The binder covered a largely hydrophobic patch on the helices of a STAS/SEC14 domain-containing protein from Aequorivita, where leucines, isoleucines and aromatic side chains lay beside a few lysines. It was a 76-residue minibinder that faced this surface with its first two helices.

Target: MISSFTLADNIIGFIVDGPYDEGSVEKIQIEVNNKLEVYDKVSLYIEDTINADISLKAVIKSLPFKIKTGNRFDRVAVVTDRKWLQIVSTLEKLFFNAELRIFPTQQRLDAIQWISH

Starting design: PSFQERALSLLKYIVSNVDSPEDIEKALFKIEKAAFKAHKAGSEEERDEIMEDLLEELENSESPEIAKAAKEFRAQ

Predicted starting complex, target first:
């Protein structure tokens, strides 16, 4: 299950607590695009839980959208303890030049504080 | 194509043609190291050399699936 929440009008959050596949990616892209119809830039908070079942294939297939849309992101916080996802997020940081930071789950509050500034 | 575009194409090819999650993670680590070097590179010639070194490293991988995928990617 993917839960979405709004920290501020231009800050959208996602918590992945179940299956994450190509359908999940499409839903997130729709929500991001809807915010971008109203705001010039949005910030993203994305967190996974121990219950998440994240498809590496789905994550990799989302990269073209992120690269194409990258100048529309202000700050991106990725909260995860999964090593492979930390590596993918580092590649995303290098590829689309947005301010992206990766936080371990124990630093969730630091991530929320950073994304809000 | 840029280093970024080539690295993404390589990653997509590996993910599509390699079954072992552990082998994919090892390849991801190597791609990440190359991406850091390319980010710091001052010229396209340096970035091309970094890509060549990455492909050679993957082709010589102890993982037969990674080595095969890298060789196939280069042949395209």

All structures and changes in binding were computed, and none was checked by measurement. Each variant carried one edit to the template, meaning the best design so far, initially the starting design.

V15L lengthened the binder's Val15, which rested in helix 1 against the target's Lys57 and Ile60. With this edit, the predicted association seemed to deteriorate. The variant could not be placed reliably on the target, so crowding by the longer side chain was only a possible cause. Valine stayed.

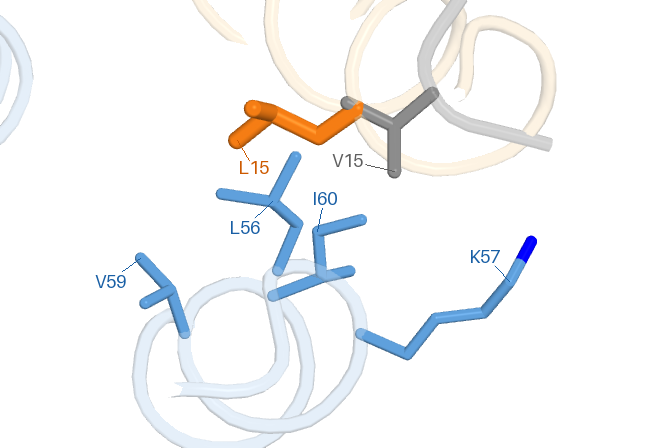
V15L, with the old side chain in gray, the new one in orange and the target's Leu56, Lys57, Val59 and Ile60 in blue. Only one of the repeated predictions is pictured each time, with dashes for its possible hydrogen bonds; the text counts only contacts that most of the models share.

P21N replaced the binder's Pro21, which sat early in helix 2 without a consistent target contact. Taken alone, this variant was predicted to bind far more tightly than the template. Asn21 only grazed the target's Leu56 and Lys57, too little to explain so large a gain, although removing proline may have let the start of the helix settle differently. The variant became the template.

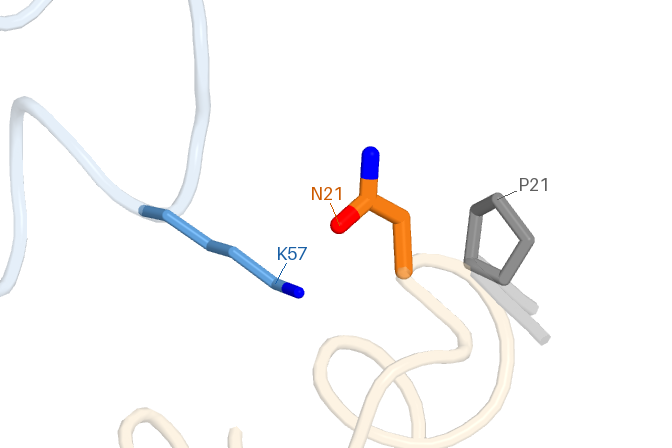
P21N beside the target's Lys57.

F29L changed Phe29 in binder helix 2, which just brushed the target's Ile87. With leucine in place, the binder was expected to bind about as before. Leu29 sat more fully against Ile87, but that contact apparently brought no net benefit, and the edit was not kept.

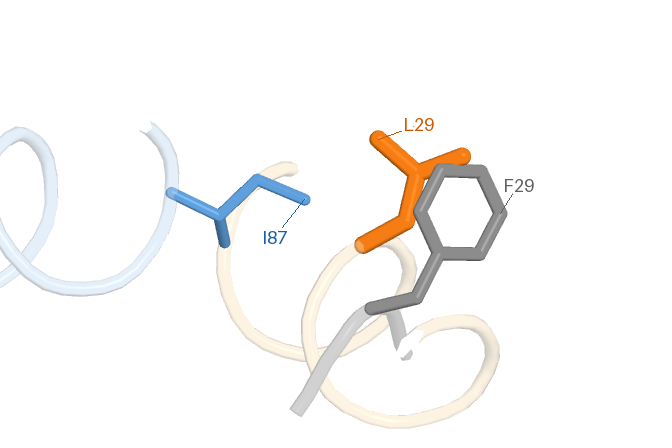
F29L beside the target's Ile87.

V15Y put an aromatic ring where the binder's Val15 met the target's Lys57 and Ile60. The edit severely compromised predicted affinity and was dropped. No dependable bound arrangement emerged. As with leucine, the side chain may have been too large for the space that valine filled.

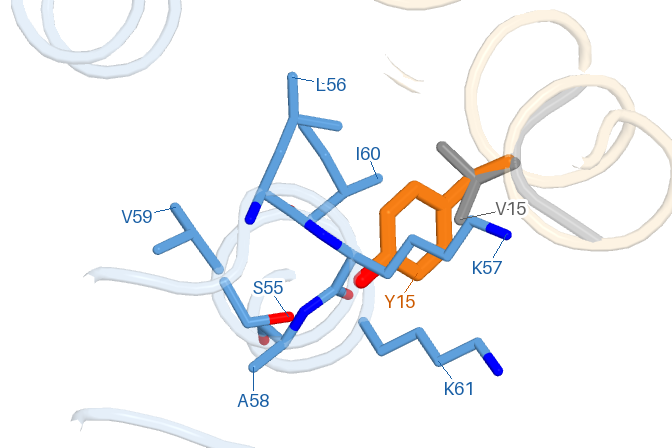
V15Y laid onto the earlier design's pose, with target residues Ser55 to Lys61.

I24D introduced an acid at Ile24 in binder helix 2, which leaned on the target's Leu56. The modelled hold on the target became much looser. Asp24 found no lasting partner, and the binder shifted. Its Phe3 and Ala7 gained contact with the target's Leu94, while its Leu11 moved from the target's Ile60 to Leu91. Binder Val15 and Glu25 lost target Lys57 and Trp84, respectively. Isoleucine, which was retained, probably anchored this end of the interface.

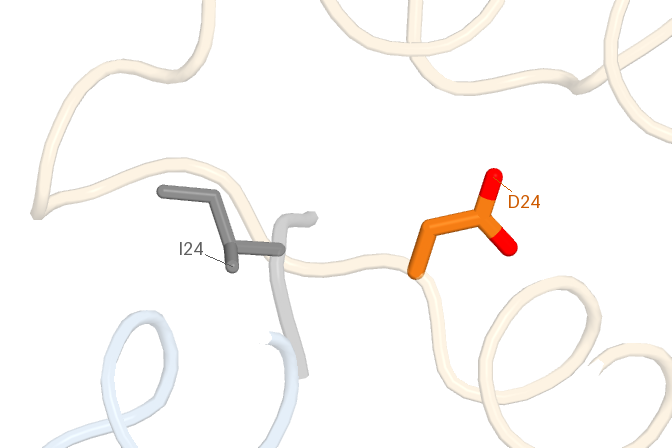
I24D, with the old binder laid onto the new pose and no target residue near enough to draw.

I24K placed the opposite charge at the same binder position, again removing the isoleucine that touched the target's Leu56. After this edit, computed affinity was far lower, and the binder's placement was uncertain. The losses with both charges suggested a need for a hydrophobic side chain here, and the template stood.

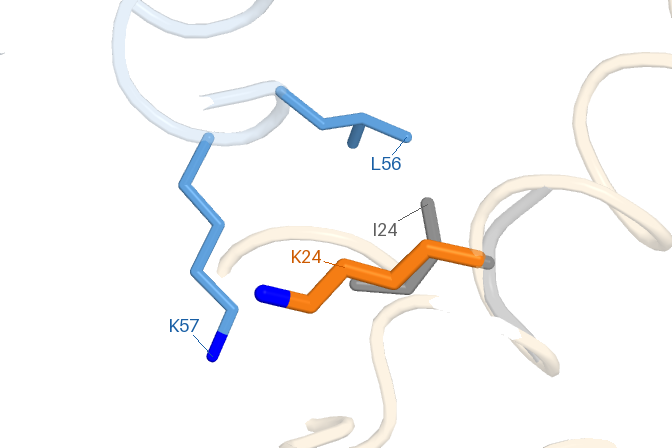
I24K laid onto the earlier design's pose, with the target's Leu56 and Lys57.

Q4H altered Gln4, which lay near the start of binder helix 1 against the target's Phe95. With histidine, the predicted association seemed to deteriorate sharply, so glutamine stayed. There was no trustworthy complex to explain why, though a rigid ring may have fitted less well than glutamine's flexible chain.

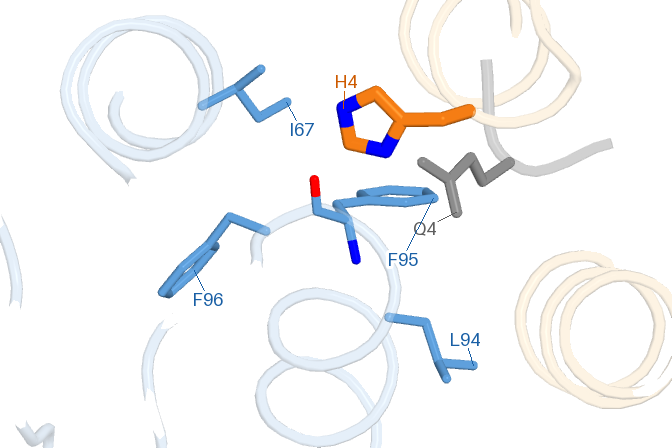
Q4H with the target's Ile67, Leu94, Phe95 and Phe96.

E32V replaced Glu32 in binder helix 2, which lay against the target's Ile87. On its own, this variant was predicted to bind less tightly than the template and was set aside. Val32 touched the target's Leu91 instead, while the binder's Ile31 lost that same partner. The added hydrophobic group appeared to have merely rearranged the packing.

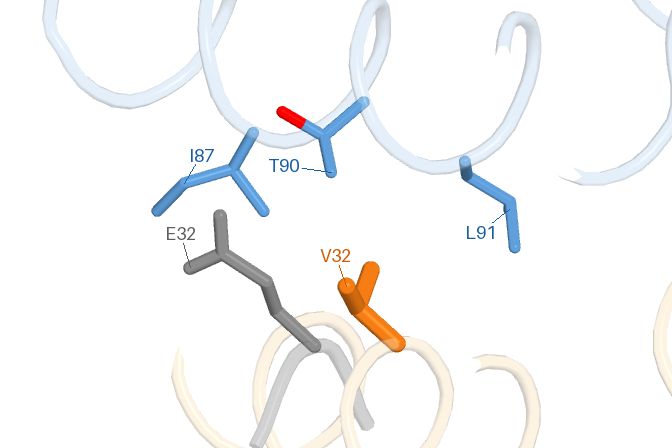
E32V with the target's Ile87, Thr90 and Leu91.

E32A trimmed the same glutamate, the neighbour of the target's Ile87, to a methyl group. Once it carried alanine, the binder was modelled as binding more loosely. Ala32 also met the target's Leu91, while binder Ile31 lost Leu91 and binder Phe36 lost target Thr90. Both replacements suggested that glutamate's reach mattered, and it remained.

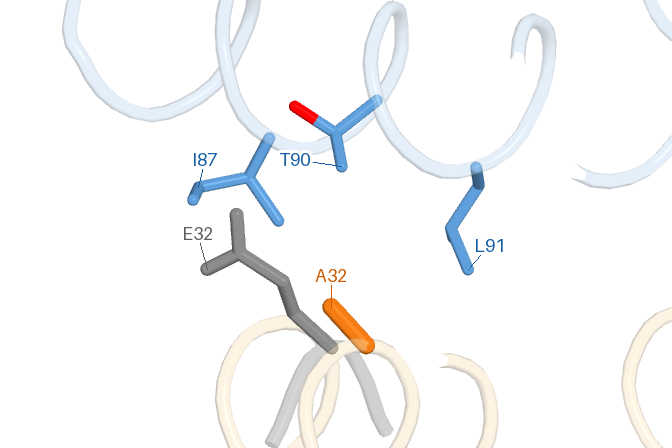
E32A with the target's Ile87, Thr90 and Leu91.

E25F changed Glu25 in binder helix 2, which contacted the target's Leu56 and Trp84. The edit greatly reduced computed affinity and was rejected. The variant had no well-defined position on the target. Hydrophobic neighbours did not guarantee a place for a ring, perhaps because its shape was unsuitable or the lost charge mattered.

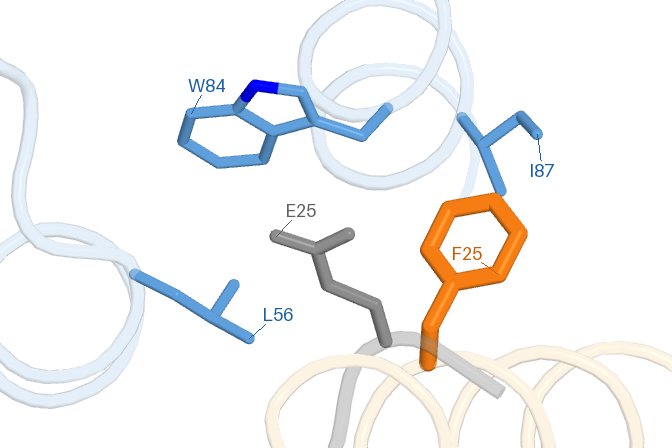
E25F with the target's Leu56, Trp84 and Ile87.

F36Y added a hydroxyl to Phe36 in binder helix 2, whose ring covered the target's Thr90 and Leu94. The predicted hold was neither appreciably tighter nor looser. Tyr36 kept both contacts, suggesting that the shared ring did the work. The template retained phenylalanine.

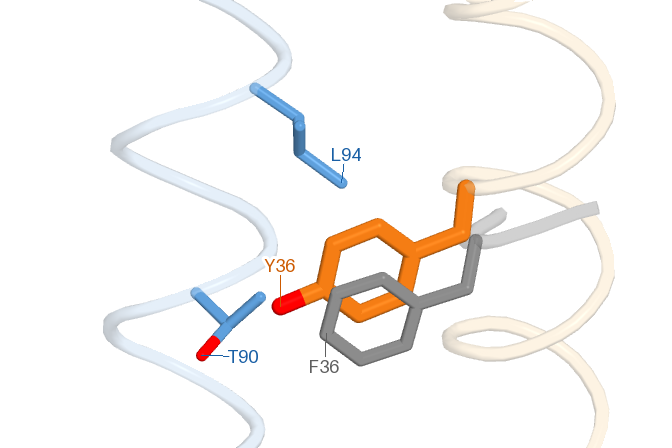
F36Y with the target's Thr90 and Leu94.

E25N put a shorter, neutral side chain where the binder's Glu25 met the target's Leu56 and Trp84. After the edit, predicted affinity was much lower, and new contacts could not be assigned reliably. Since a large nonpolar residue and a small polar one both fared poorly, glutamate's length, charge or both probably counted. It was left in place.

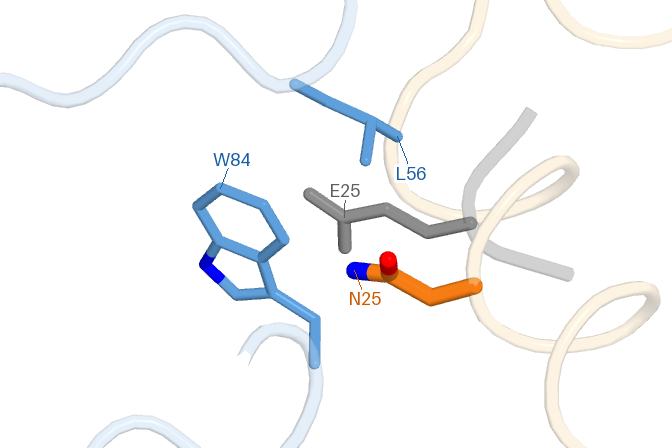
E25N with the target's Leu56 and Trp84.

F29E exchanged the binder's Phe29, in marginal contact with the target's Ile87, for an acid. With this edit, the modelled association seemed to improve. Glu29 rested on Ile87, but leucine had done so without benefit, so packing alone was an unlikely explanation. Glutamate may have better suited a partly exposed position near the target's Lys83, although no salt bridge was seen. F29E joined P21N in the template.

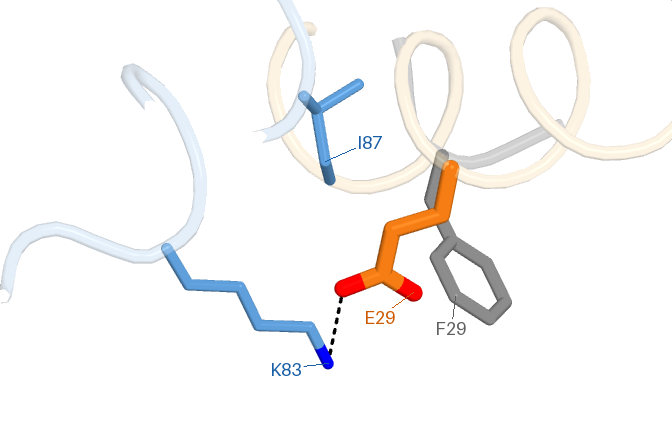
F29E with the target's Lys83 and Ile87.

V15M substituted a long, flexible chain for the binder's Val15, next to the target's Lys57 and Ile60. This variant was expected to bind far less tightly than the template and was discarded. Met15 reached the target's Leu56 instead, and binder Glu29 lost its contact with target Ile87. Like leucine and tyrosine, methionine was probably too big for the site.

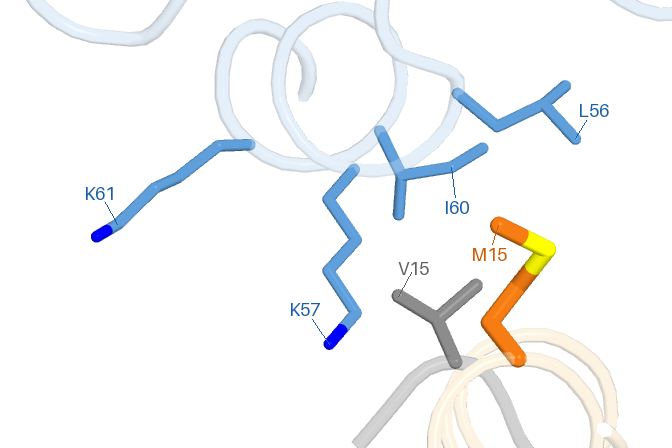
V15M with the target's Leu56, Lys57, Ile60 and Lys61.

K12I replaced Lys12 in binder helix 1, which scarcely reached the target's Pro64. With isoleucine there, the binder was predicted to bind more tightly. Ile12 settled against Pro64, plausibly giving its nonpolar ring a better partner while removing a positive charge near the target's lysines. Binder Glu29 lost its contact with target Ile87, another hint that this contact was dispensable. K12I entered the template.

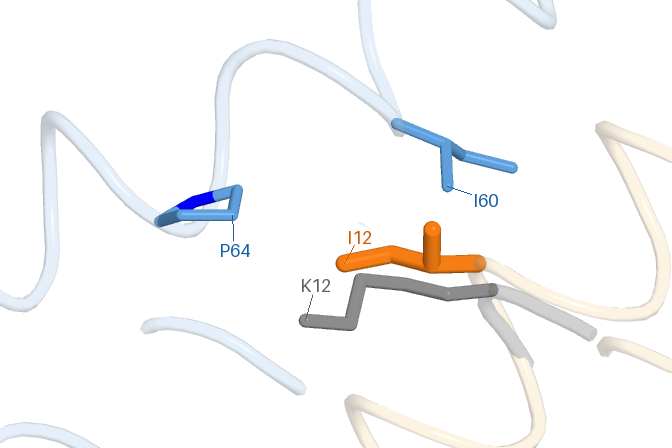
K12I with the target's Ile60 and Pro64.

S16D added a charge at Ser16 in binder helix 1, which lightly touched the target's Lys61. Afterwards, computed affinity was about the same. Asp16 formed salt bridges with the target's Lys57 and Lys61, but the cost of taking charged groups out of water may have offset their attraction. The edit was not carried forward.

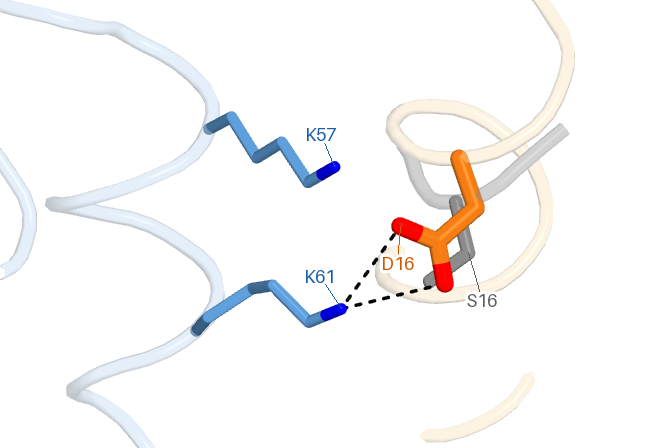
S16D with the target's Lys57 and Lys61.

The best design overall combined P21N, F29E and K12I. It was predicted to bind far better than the starting design, and its interface was modelled with confidence.

Final design: PSFQERALSLLIYIVSNVDSNEDIEKALEKIEKAAFKAHKAGSEEERDEIMEDLLEELENSESPEIAKAAKEFRAQ

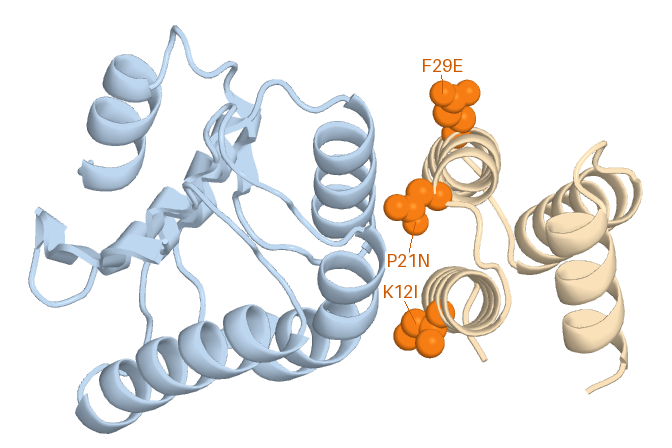
The whole final complex, with the target in pale blue, the binder in pale orange and the side chains that differ from the start as orange spheres.

The predictions favored a closely fitted, mostly hydrophobic binder face. In helix 1, Gln4 and Ala7 met target Phe95, Leu8 met target Leu63 and Ile67, and Leu11 and Val15 met target Ile60. In helix 2, Ile24 and Glu25 covered target Leu56, Leu28 spanned target Ile60, Ile87 and Val88, and Ile31, Glu32, Ala35, Phe36 and His39 lined the target's stretch from Ile87 to Phe95. The binder's connecting loop held target Lys57 through a backbone hydrogen bond from Val18 and a salt bridge from Asp19.

Among the binder positions varied, the predictions preferred compact valine at 15, hydrophobic isoleucine at 12 and 24, glutamine at 4, asparagine over proline at 21, and glutamate at 25, 29 and 32. Either phenylalanine or tyrosine served at 36, and salt bridges from 16 brought no clear gain. They argued against extra bulk at 15, charge at 24, histidine at 4, a ring or a shorter amide at 25, and small nonpolar side chains at 32.